Scientist: The target is a DUF6508 domain-containing protein from Pseudomonas: MSSTISNNDLSIILTAAPDFKRLKVAGSLDKAWRQTLWLFLHVLYQQGFVLSFDWQAEFAGKEKDLADVGALRVMSLEGVRKVLTAHVRMDRLCEGHLNSIAESGYLEQLVERLNVLRS

The starting nanobody is: QVQLQESGGGLVQPGGSLRLSCAASGDVPSILIMGWYRQSPGKQRELVATIDVGGDTDHVYSVKGRFTISRENAKNAWYLQMNSLKPEDTGVYYCHARVLTGGESWGQGTQVTVSS

The two are predicted to dock like this:
């Protein structure tokens, strides 16, 4: 399917986003919290948000850009999709990666940028 | 529920090739991510490669360029093509599925031995 993502797709994704306020109460390894992250991942795949590209080549030597909160404030939808895709695909290779990004607050910032980008 | 059955393991000399197969049955449409893991003697089980519903693959560095994960939807089958095998690739290889609800299923494993 096309890589284009609609405002309706973004609304579905944002509705599935984790409740980050509850992360601090439940702890990082809470089973229910990991289930919430998995449901979010499922919706990302369902809506075609996860991009097909060589994320390892694109971010080689630029790993700090994958956690740069300042850059998110001006990042395009395509840019946010690439960064989030890189984290999703990295989590497939490194168990617990998305939990770590959620604990650092970076995942919340990604989701907030998507909310701003939805017109 | 998803059931997984691996096959294709065996003994091979260094530099050789093997193709592992994973047949899935049960609630196959619920599978979101398939993977191959391996467990070498005395080590923890480690990821080798993954493939998602869109067909995008990711391989760990130690096998990138030598191993290729793939799928054949018509047969509910997934494969791991292993080329340029090394003694350190020796281990039990497991097919793994993660489903829509976050649950996981594992196969019973197939032995791969790379020895001169």
């Amino acid at each position: 399917m096309s890589s284009t993502i609609s405002n309706n797709d973004l609304s579905i994704i944002l509705t599935a986003a984790p409740d980050f306020k509850r992360l601090k109460v439940a702890g990082s390894l809470d089973k229910a919290w990991r289930q919430t992250l998995w449901l979010f991942l499922h919706v990302l795949y369902q809506q075609g948000f996860v991009l097909s590209f060589d994320w390892q080549a694109e971010f080689a030597g630029k790993e700090k850009d994958l956690a740069d909160v300042g850059a998110l404030r001006v990042m395009s939808l395509e840019g946010v999709r690439k960064v989030l895709t890189a984290h999703v695909r990295m989590d497939r290779l490194c168990e617990g990666h998305l939990n770590s990004i959620a604990e650092s607050g970076y995942l919340e910032q990604l989701v907030e940028r998507l909310n701003v980008l939805r017109s | 529920q998803v059931q997984l059955q691996e096959s294709g393991g065996g003994l091979v000399q260094p530099g050789g090739s093997l193709r592992l197969s994973c047949a899935a049955s049960g609630d196959v449409p619920s599978i979101l991510i398939m993977g191959w893991y391996r467990q070498s003697p005395g080590k923890q089980r480690e990821l080798v490669a993954t493939i998602d519903v869109g067909g995008d693959t990711d391989h760990v560095y130690s096998v990138k360029g030598r191993f290729t994960i793939s799928r054949e939807n018509a047969k509910n089958a997934w494969y791991l093509q292993m080329n340029s095998l090394k003694p350190e690739d020796t281990g039990v290889y497991y097919c793994h599925a993660r489903v829509l609800t976050g649950g996981e299923s594992w196969g019973q494993g197939t032995q791969v031995t790379v020895s001169s």

Colleague: All structures and binding changes here are computational predictions, not experimental observations.

Scientist: Numbering each chain sequentially, what does p.Ile33Val + p.Asp52Glu do in the nanobody's CDR1 and CDR2?

Colleague: The starting design has no reliable placement on the target, so neither old residue has assignable contacts. The pair is predicted to weaken binding. Shortening the hydrophobic side chain and lengthening the acid leaves the placement uncertain, with no structural explanation for the loss.

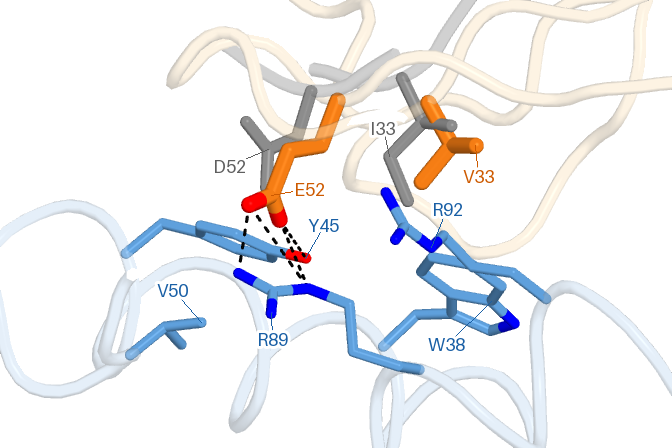
Binder p.Ile33Val + p.Asp52Glu with target Trp38, Tyr45 and Arg92; close-ups show old side chains gray, new ones orange and target residues blue. In every panel, a dashed line is a polar contact in that particular model; the description keeps to bonds found in a majority of the models.

Scientist: How about p.Leu32Gly + p.Asp58Glu, in the same two loops?

Colleague: Their original partners are also unknown. This step is inferior by the score and yields no dependable pose. Glycine removes a hydrophobic side chain and adds flexibility, which might cost something, but I cannot separate the two mutations.

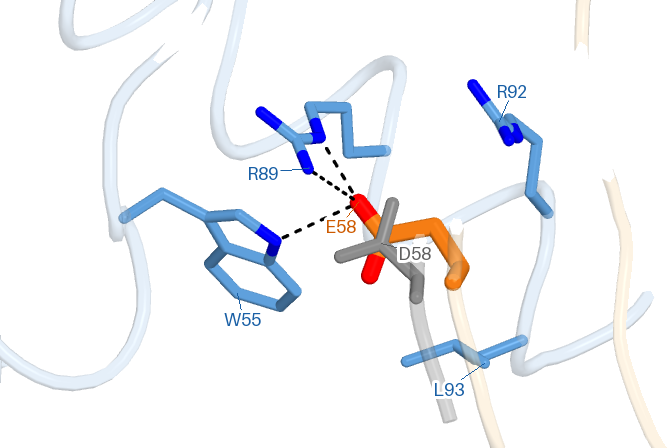
Binder p.Asp58Glu with target Trp55, Arg89, Arg92 and Leu93.

Scientist: And p.Asp58Glu + p.Val99Ala, which reaches into CDR3?

Colleague: Neither Asp58 nor Val99 has established contacts. Predicted binding is about unchanged, so the starting design remains the parent sequence. A credible pose does emerge, though. Glu58 hydrogen-bonds to target Trp55, forms a salt bridge with Arg89 and lies against both, as well as Arg92 and Leu93. Ala99 only grazes target Trp38.

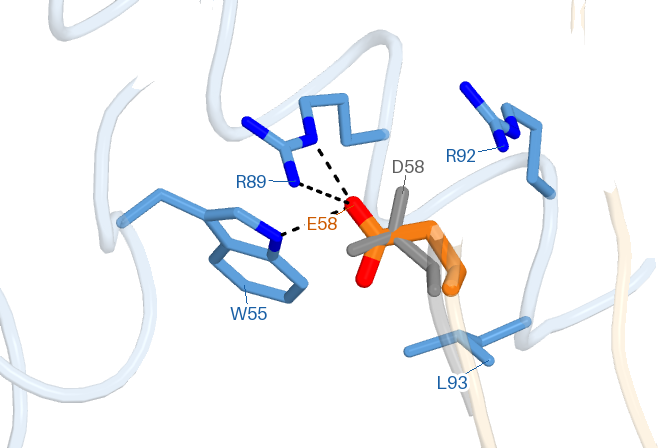
Binder p.Asp58Glu with target Trp55, Arg89, Arg92 and Leu93.

Scientist: What if that charge is reversed with p.Asp58Arg?

Colleague: Starting again from the unplaced Asp58, this is a predicted loss. The pose is unresolved, but if the position faces target Arg89 and Arg92, another positive charge would probably be repelled.

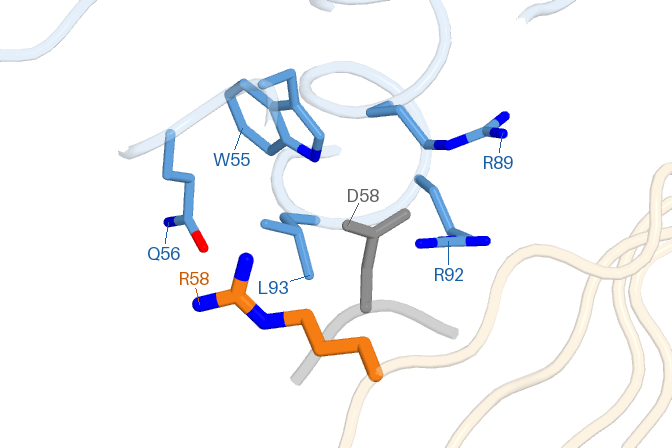
Binder p.Asp58Arg with target Trp55, Gln56, Arg89, Arg92 and Leu93.

Scientist: What happens with p.Asp52Glu + p.Asp56Ile, both in CDR2?

Colleague: Neither aspartate has a known partner in the parent sequence. The combination is expected to reduce affinity, and the binder still has no settled position. Removing an acid may be costly near the target's arginines, although the longer Glu52 could also be responsible.

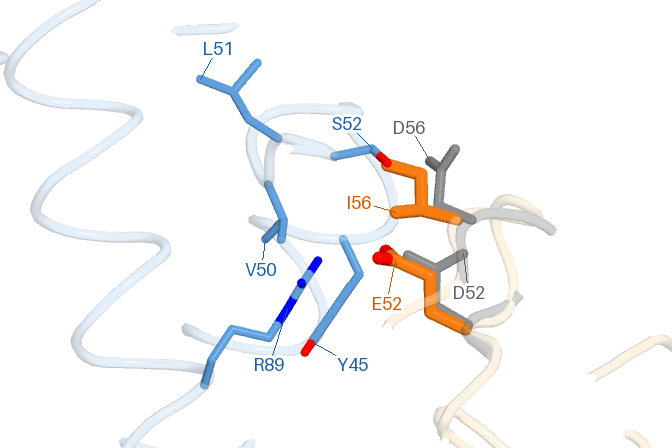
Binder p.Asp52Glu + p.Asp56Ile with target Tyr45, Ser52 and Arg89, the old binder overlaid on the new pose.

Scientist: Suppose two threonines change, with p.Thr50Ile + p.Thr101Asn?

Colleague: They sit in CDR2 and CDR3, without defined contacts. The variant is inferior by the score. Isoleucine exchanges a hydroxyl for hydrophobic bulk while asparagine stays polar, but no trustworthy pose shows which matters.

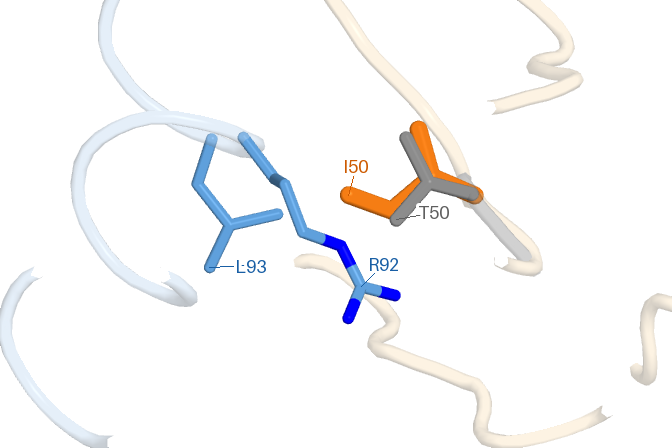
Binder p.Thr50Ile with target Arg92 and Leu93.

Scientist: How does p.Asp58Tyr + p.Leu100Ile fare?

Colleague: Contacts are undefined for both Asp58 and CDR3's Leu100. These mutations are predicted to weaken binding, and the pose stays uncertain. Tyrosine cannot form a salt bridge with target Arg89, a plausible cost, though the altered branching at binder position 100 may contribute.

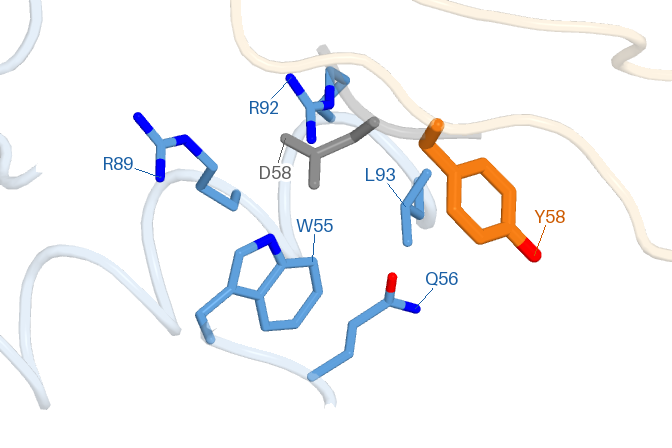
Binder p.Asp58Tyr with target Trp55, Gln56, Arg89, Arg92 and Leu93.

Scientist: What about p.Asp58Glu + p.Arg98Lys, preserving both charges?

Colleague: Like Asp58, Arg98 in CDR3 has no assigned partner. This is a predicted gain, and both mutations enter the parent sequence. Glu58 again hydrogen-bonds to target Trp55, pairs with Arg89 and rests against Arg92 and Leu93, while Lys98 lies on target Trp38. The longer acid probably reaches its partners more easily. However, Glu58 brings no gain in its other two pairings, so the credit belongs to the combination.

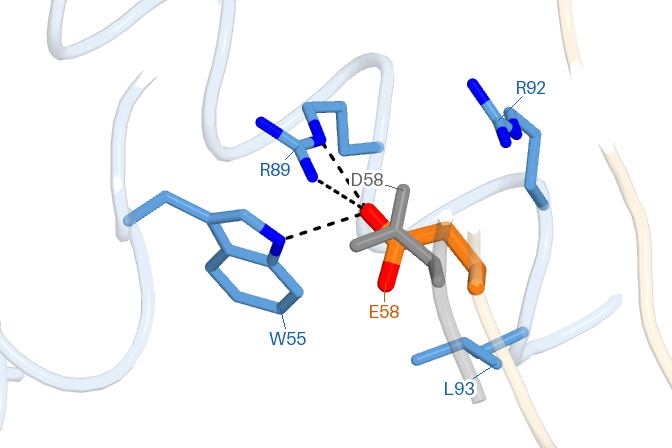
Binder p.Asp58Glu with target Trp55, Arg89, Arg92 and Leu93.

Scientist: On that background, what does p.Gly54Ile do?

Colleague: Gly54, in CDR2, makes no consistent contact with the target. Replacing it is predicted to strengthen binding greatly, so Ile54 joins the parent sequence. It nestles against target Met1 and Tyr45, and binder Asp56 gains a salt bridge to target Arg89. The branched side chain probably covers hydrophobic surface that glycine leaves bare, and may steady the loop for the nearby acid.

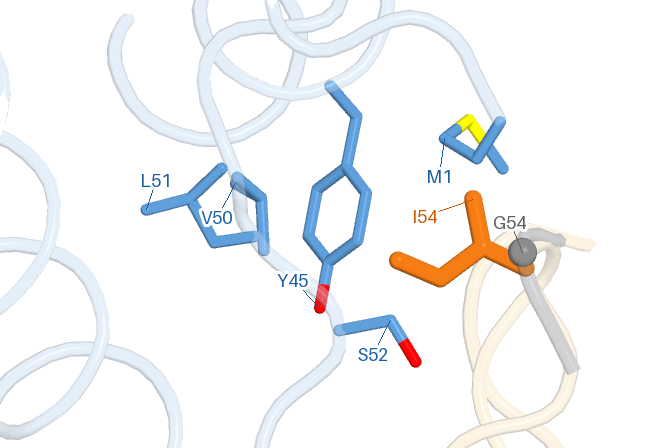
Binder p.Gly54Ile with target Met1, Tyr45, Val50, Leu51 and Ser52.

Scientist: And trimming CDR1 with p.Leu32Ala?

Colleague: Leu32 lies across Trp38, His42 and Tyr45 on a target helix. The mutation is expected to reduce affinity. Ala32 retains only the Trp38 contact, suggesting that leucine's length is needed to span these rings.

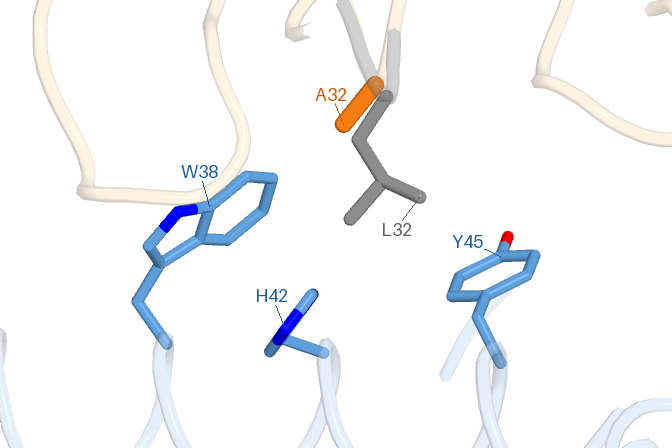
Binder p.Leu32Ala with target Trp38, His42 and Tyr45.

Scientist: What follows from p.Gly102Ser in CDR3?

Colleague: Gly102 just brushes target Gln35 and Trp38. Serine is inferior by the score. It adds a hydrogen bond to Gln35 and packing against Trp38, but binder Ile33 loses contact with Trp38, and binder Glu58 no longer lies against target Arg92. Accommodating serine may shift the binder, so the local additions come at a greater price elsewhere.

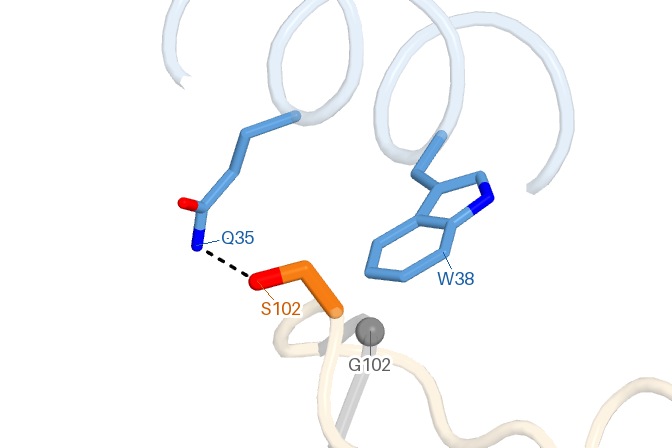
Binder p.Gly102Ser with target Gln35 and Trp38.

Scientist: How does the design respond to p.Leu32Gly + p.Val53Thr?

Colleague: Leu32 covers target Trp38, His42 and Tyr45, and Val53 in CDR2 also leans on Tyr45. The result is a large predicted loss, with no reliable pose remaining. Both mutations take hydrophobic surface away from the same aromatic patch. Glycine's likely cost fits the alanine result, but threonine's share is unknown.

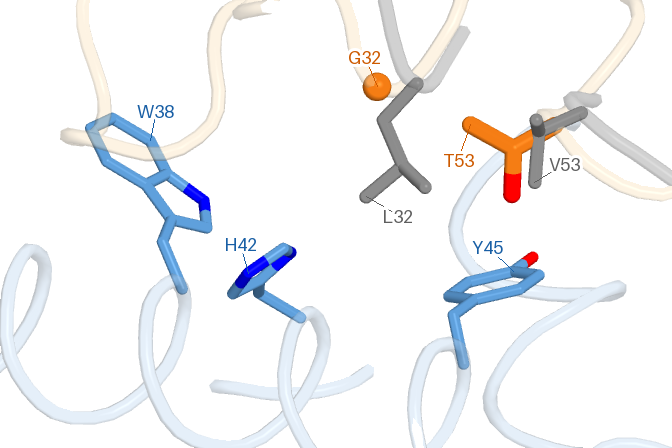
Binder p.Leu32Gly + p.Val53Thr with target Trp38, His42 and Tyr45.

Scientist: What about p.Asp52Gln + p.Val99Ile?

Colleague: Asp52 hydrogen-bonds to target Tyr45 and forms a salt bridge with Arg92, lying against both. Val99 has a backbone hydrogen bond with target Trp38. This pair is predicted to weaken binding sharply, and the placement becomes uncertain. Glutamine is longer and uncharged, so disrupting the link to Arg92 is a likely cause, though Ile99 is not tested separately.

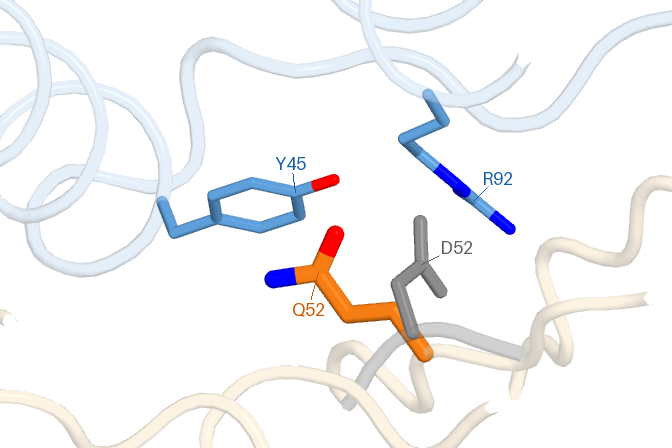
Binder p.Asp52Gln with target Tyr45 and Arg92, the variant overlaid on the earlier design's pose.

Scientist: And p.Val99Leu by itself?

Colleague: Val99's link to target Trp38 is that backbone hydrogen bond. The two designs are about level by the score, so the parent sequence keeps valine. Leu99 preserves the bond and adds no contact, which suggests that this side chain contributes little directly.

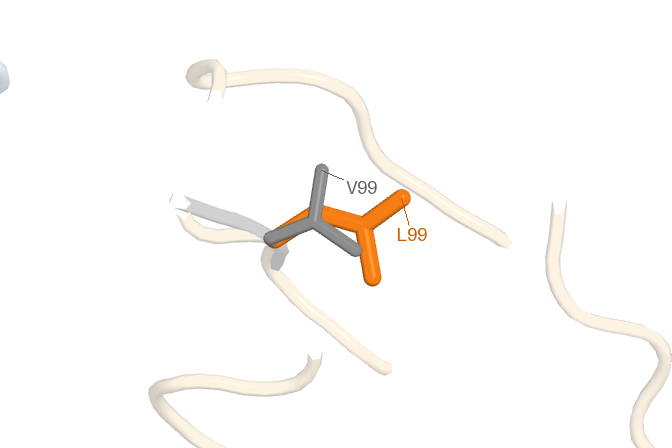
Binder p.Val99Leu, with no target residue close enough to draw.

Scientist: What comes of p.Thr57Asn + p.Leu100Ser?

Colleague: Thr57, in CDR2, has a backbone hydrogen bond with target Arg89. Leu100 has one with Trp38 and also rests on target His42. The step is expected to reduce affinity. Ser100 keeps both interactions, but Asn57 loses its bond and merely skims Arg89 and Arg92. Binder Ile54 picks up target Val50, while binder Glu58 loses its packing on Arg92. A disturbed CDR2 seems plausible, although neither mutation is isolated.

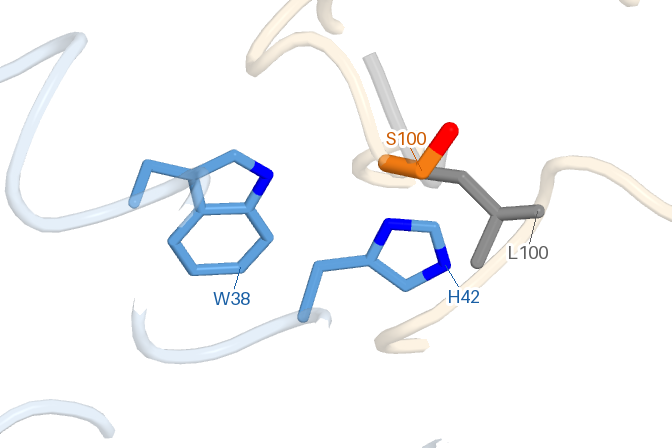
Binder p.Leu100Ser with target Trp38 and His42.

Scientist: What if larger residues go in, with p.Asp52Tyr + p.Gly102Leu?

Colleague: Asp52 links target Tyr45 and Arg92, while Gly102 sits lightly beside target Gln35 and Trp38. These mutations are far inferior by the score and leave no credible pose. Tyrosine forfeits the salt bridge, and leucine adds bulk where even serine is unfavorable, so either could be responsible.

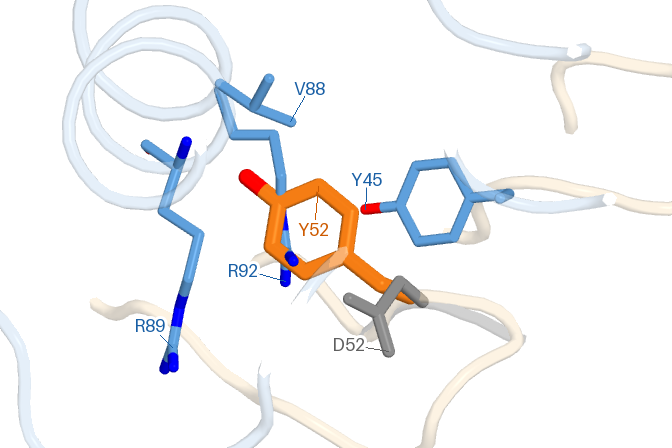
Binder p.Asp52Tyr with target Tyr45, Val88, Arg89 and Arg92, the variant overlaid on the earlier design's pose.

Scientist: How about p.His59Thr in CDR2?

Colleague: His59 makes only glancing contact with target Leu93. Predicted binding is essentially the same, and the mutation is not retained. Thr59 touches Leu93 just as lightly, so the position appears peripheral.

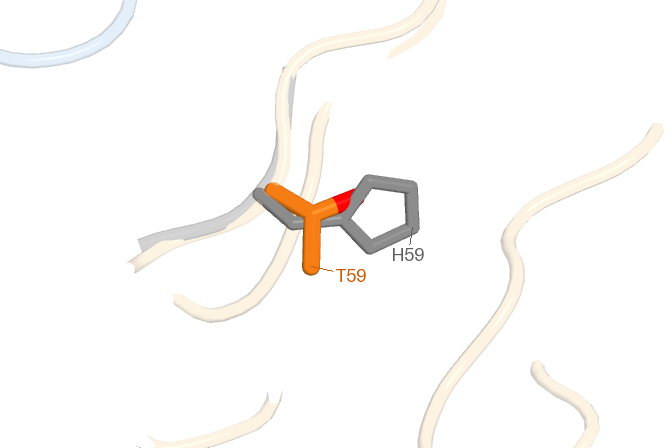
Binder p.His59Thr, with no target residue close enough to draw.

Scientist: What does p.Thr50Trp do?

Colleague: Thr50 hydrogen-bonds to target Arg92, including through a backbone group. Tryptophan is expected to reduce affinity severely, and the binder loses its defined placement. The large ring probably crowds the space beside target Arg92 and Leu93, which would also fit the earlier loss in the pair containing Ile50.

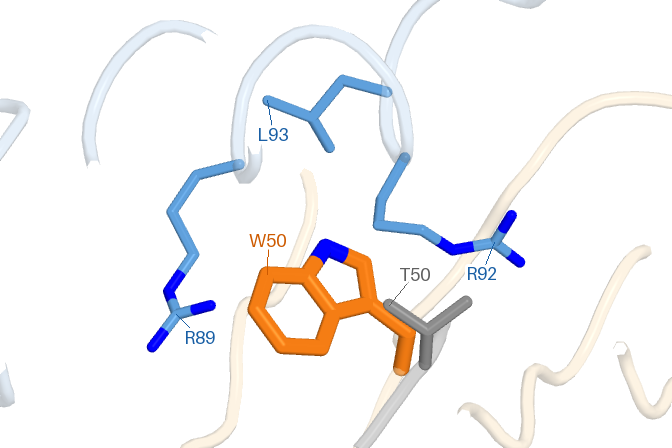
Binder p.Thr50Trp with target Arg89, Arg92 and Leu93.

Scientist: And p.Thr50Pro + p.Leu100Asn?

Colleague: Thr50 has those hydrogen bonds with target Arg92, while Leu100 has its backbone bond with target Trp38 and lies against His42. Together the mutations are predicted to strengthen binding, and both are kept. Pro50 gives up the bonds and only grazes target Leu93. Asn100 stays against His42 and now makes a backbone-to-backbone hydrogen bond with target Leu39. Binder Glu58 gains a salt bridge to Arg92 but stops packing on target Trp55, and binder Lys64 loses a hydrogen bond to target Gln56. Compact proline may free Arg92 to pair with Glu58 while CDR3 settles differently, but neither mutation can be credited alone.

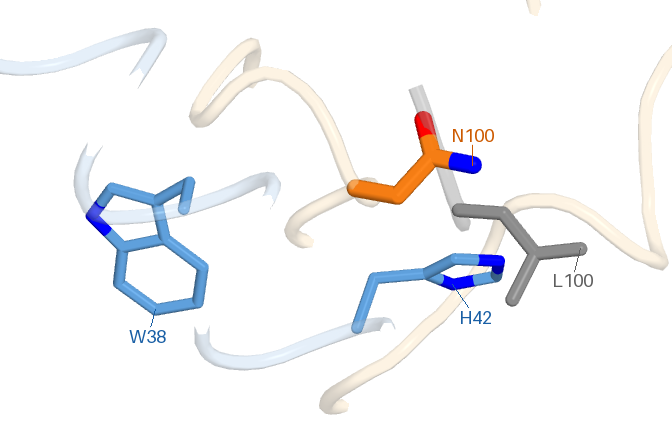
Binder p.Leu100Asn with target Trp38 and His42.

Scientist: Which design comes out best overall?

Colleague: The one carrying p.Thr50Pro + p.Gly54Ile + p.Asp58Glu + p.Arg98Lys + p.Leu100Asn. It is far superior to the start by the score and has a confidently modelled interface: QVQLQESGGGLVQPGGSLRLSCAASGDVPSILIMGWYRQSPGKQRELVAPIDVIGDTEHVYSVKGRFTISRENAKNAWYLQMNSLKPEDTGVYYCHAKVNTGGESWGQGTQVTVSS

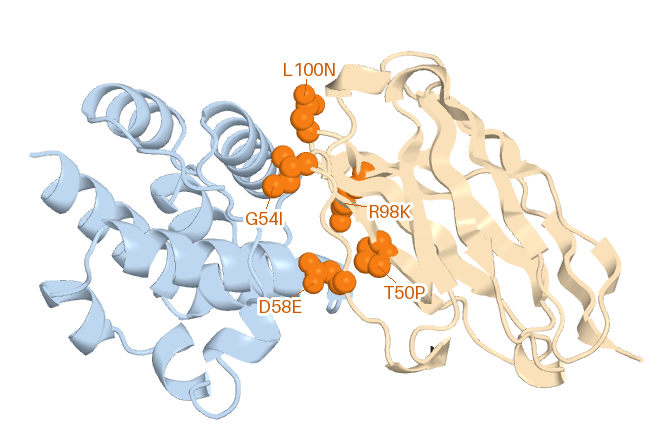
The final complex, with the target pale blue, the binder pale orange and side chains that differ from the start as orange spheres.

Scientist: So what does this target want from a binder?

Colleague: The predictions favor hydrophobic cover for its aromatic helix face and acids for its arginines. Binder Leu32 spans target Trp38, Leu41 and His42, with binder Ile33 and Lys98 also on Trp38. Binder Val53 and Ile54 cover target Tyr45, and framework Leu47 meets target Leu93. Binder Asp52 pairs with target Arg92, Asp56 with Arg89, and Glu58 with both; these acids also hydrogen-bond to target Tyr45, Ser52 and Trp55, respectively. Compact Pro50 is favored in combination with Asn100, whose backbone bonds to target Leu39.

On the binder, the predictions argue against shortening Leu32, putting a positive charge at 58, adding bulk at 50 or giving Gly102 a side chain. Replacing Asp52 also looks risky, though that evidence comes only from paired mutations. Positions 59 and 99 tolerate the single substitutions tried. Binder Glu104 remains near target Glu95, a possible repulsion whose cost is untested.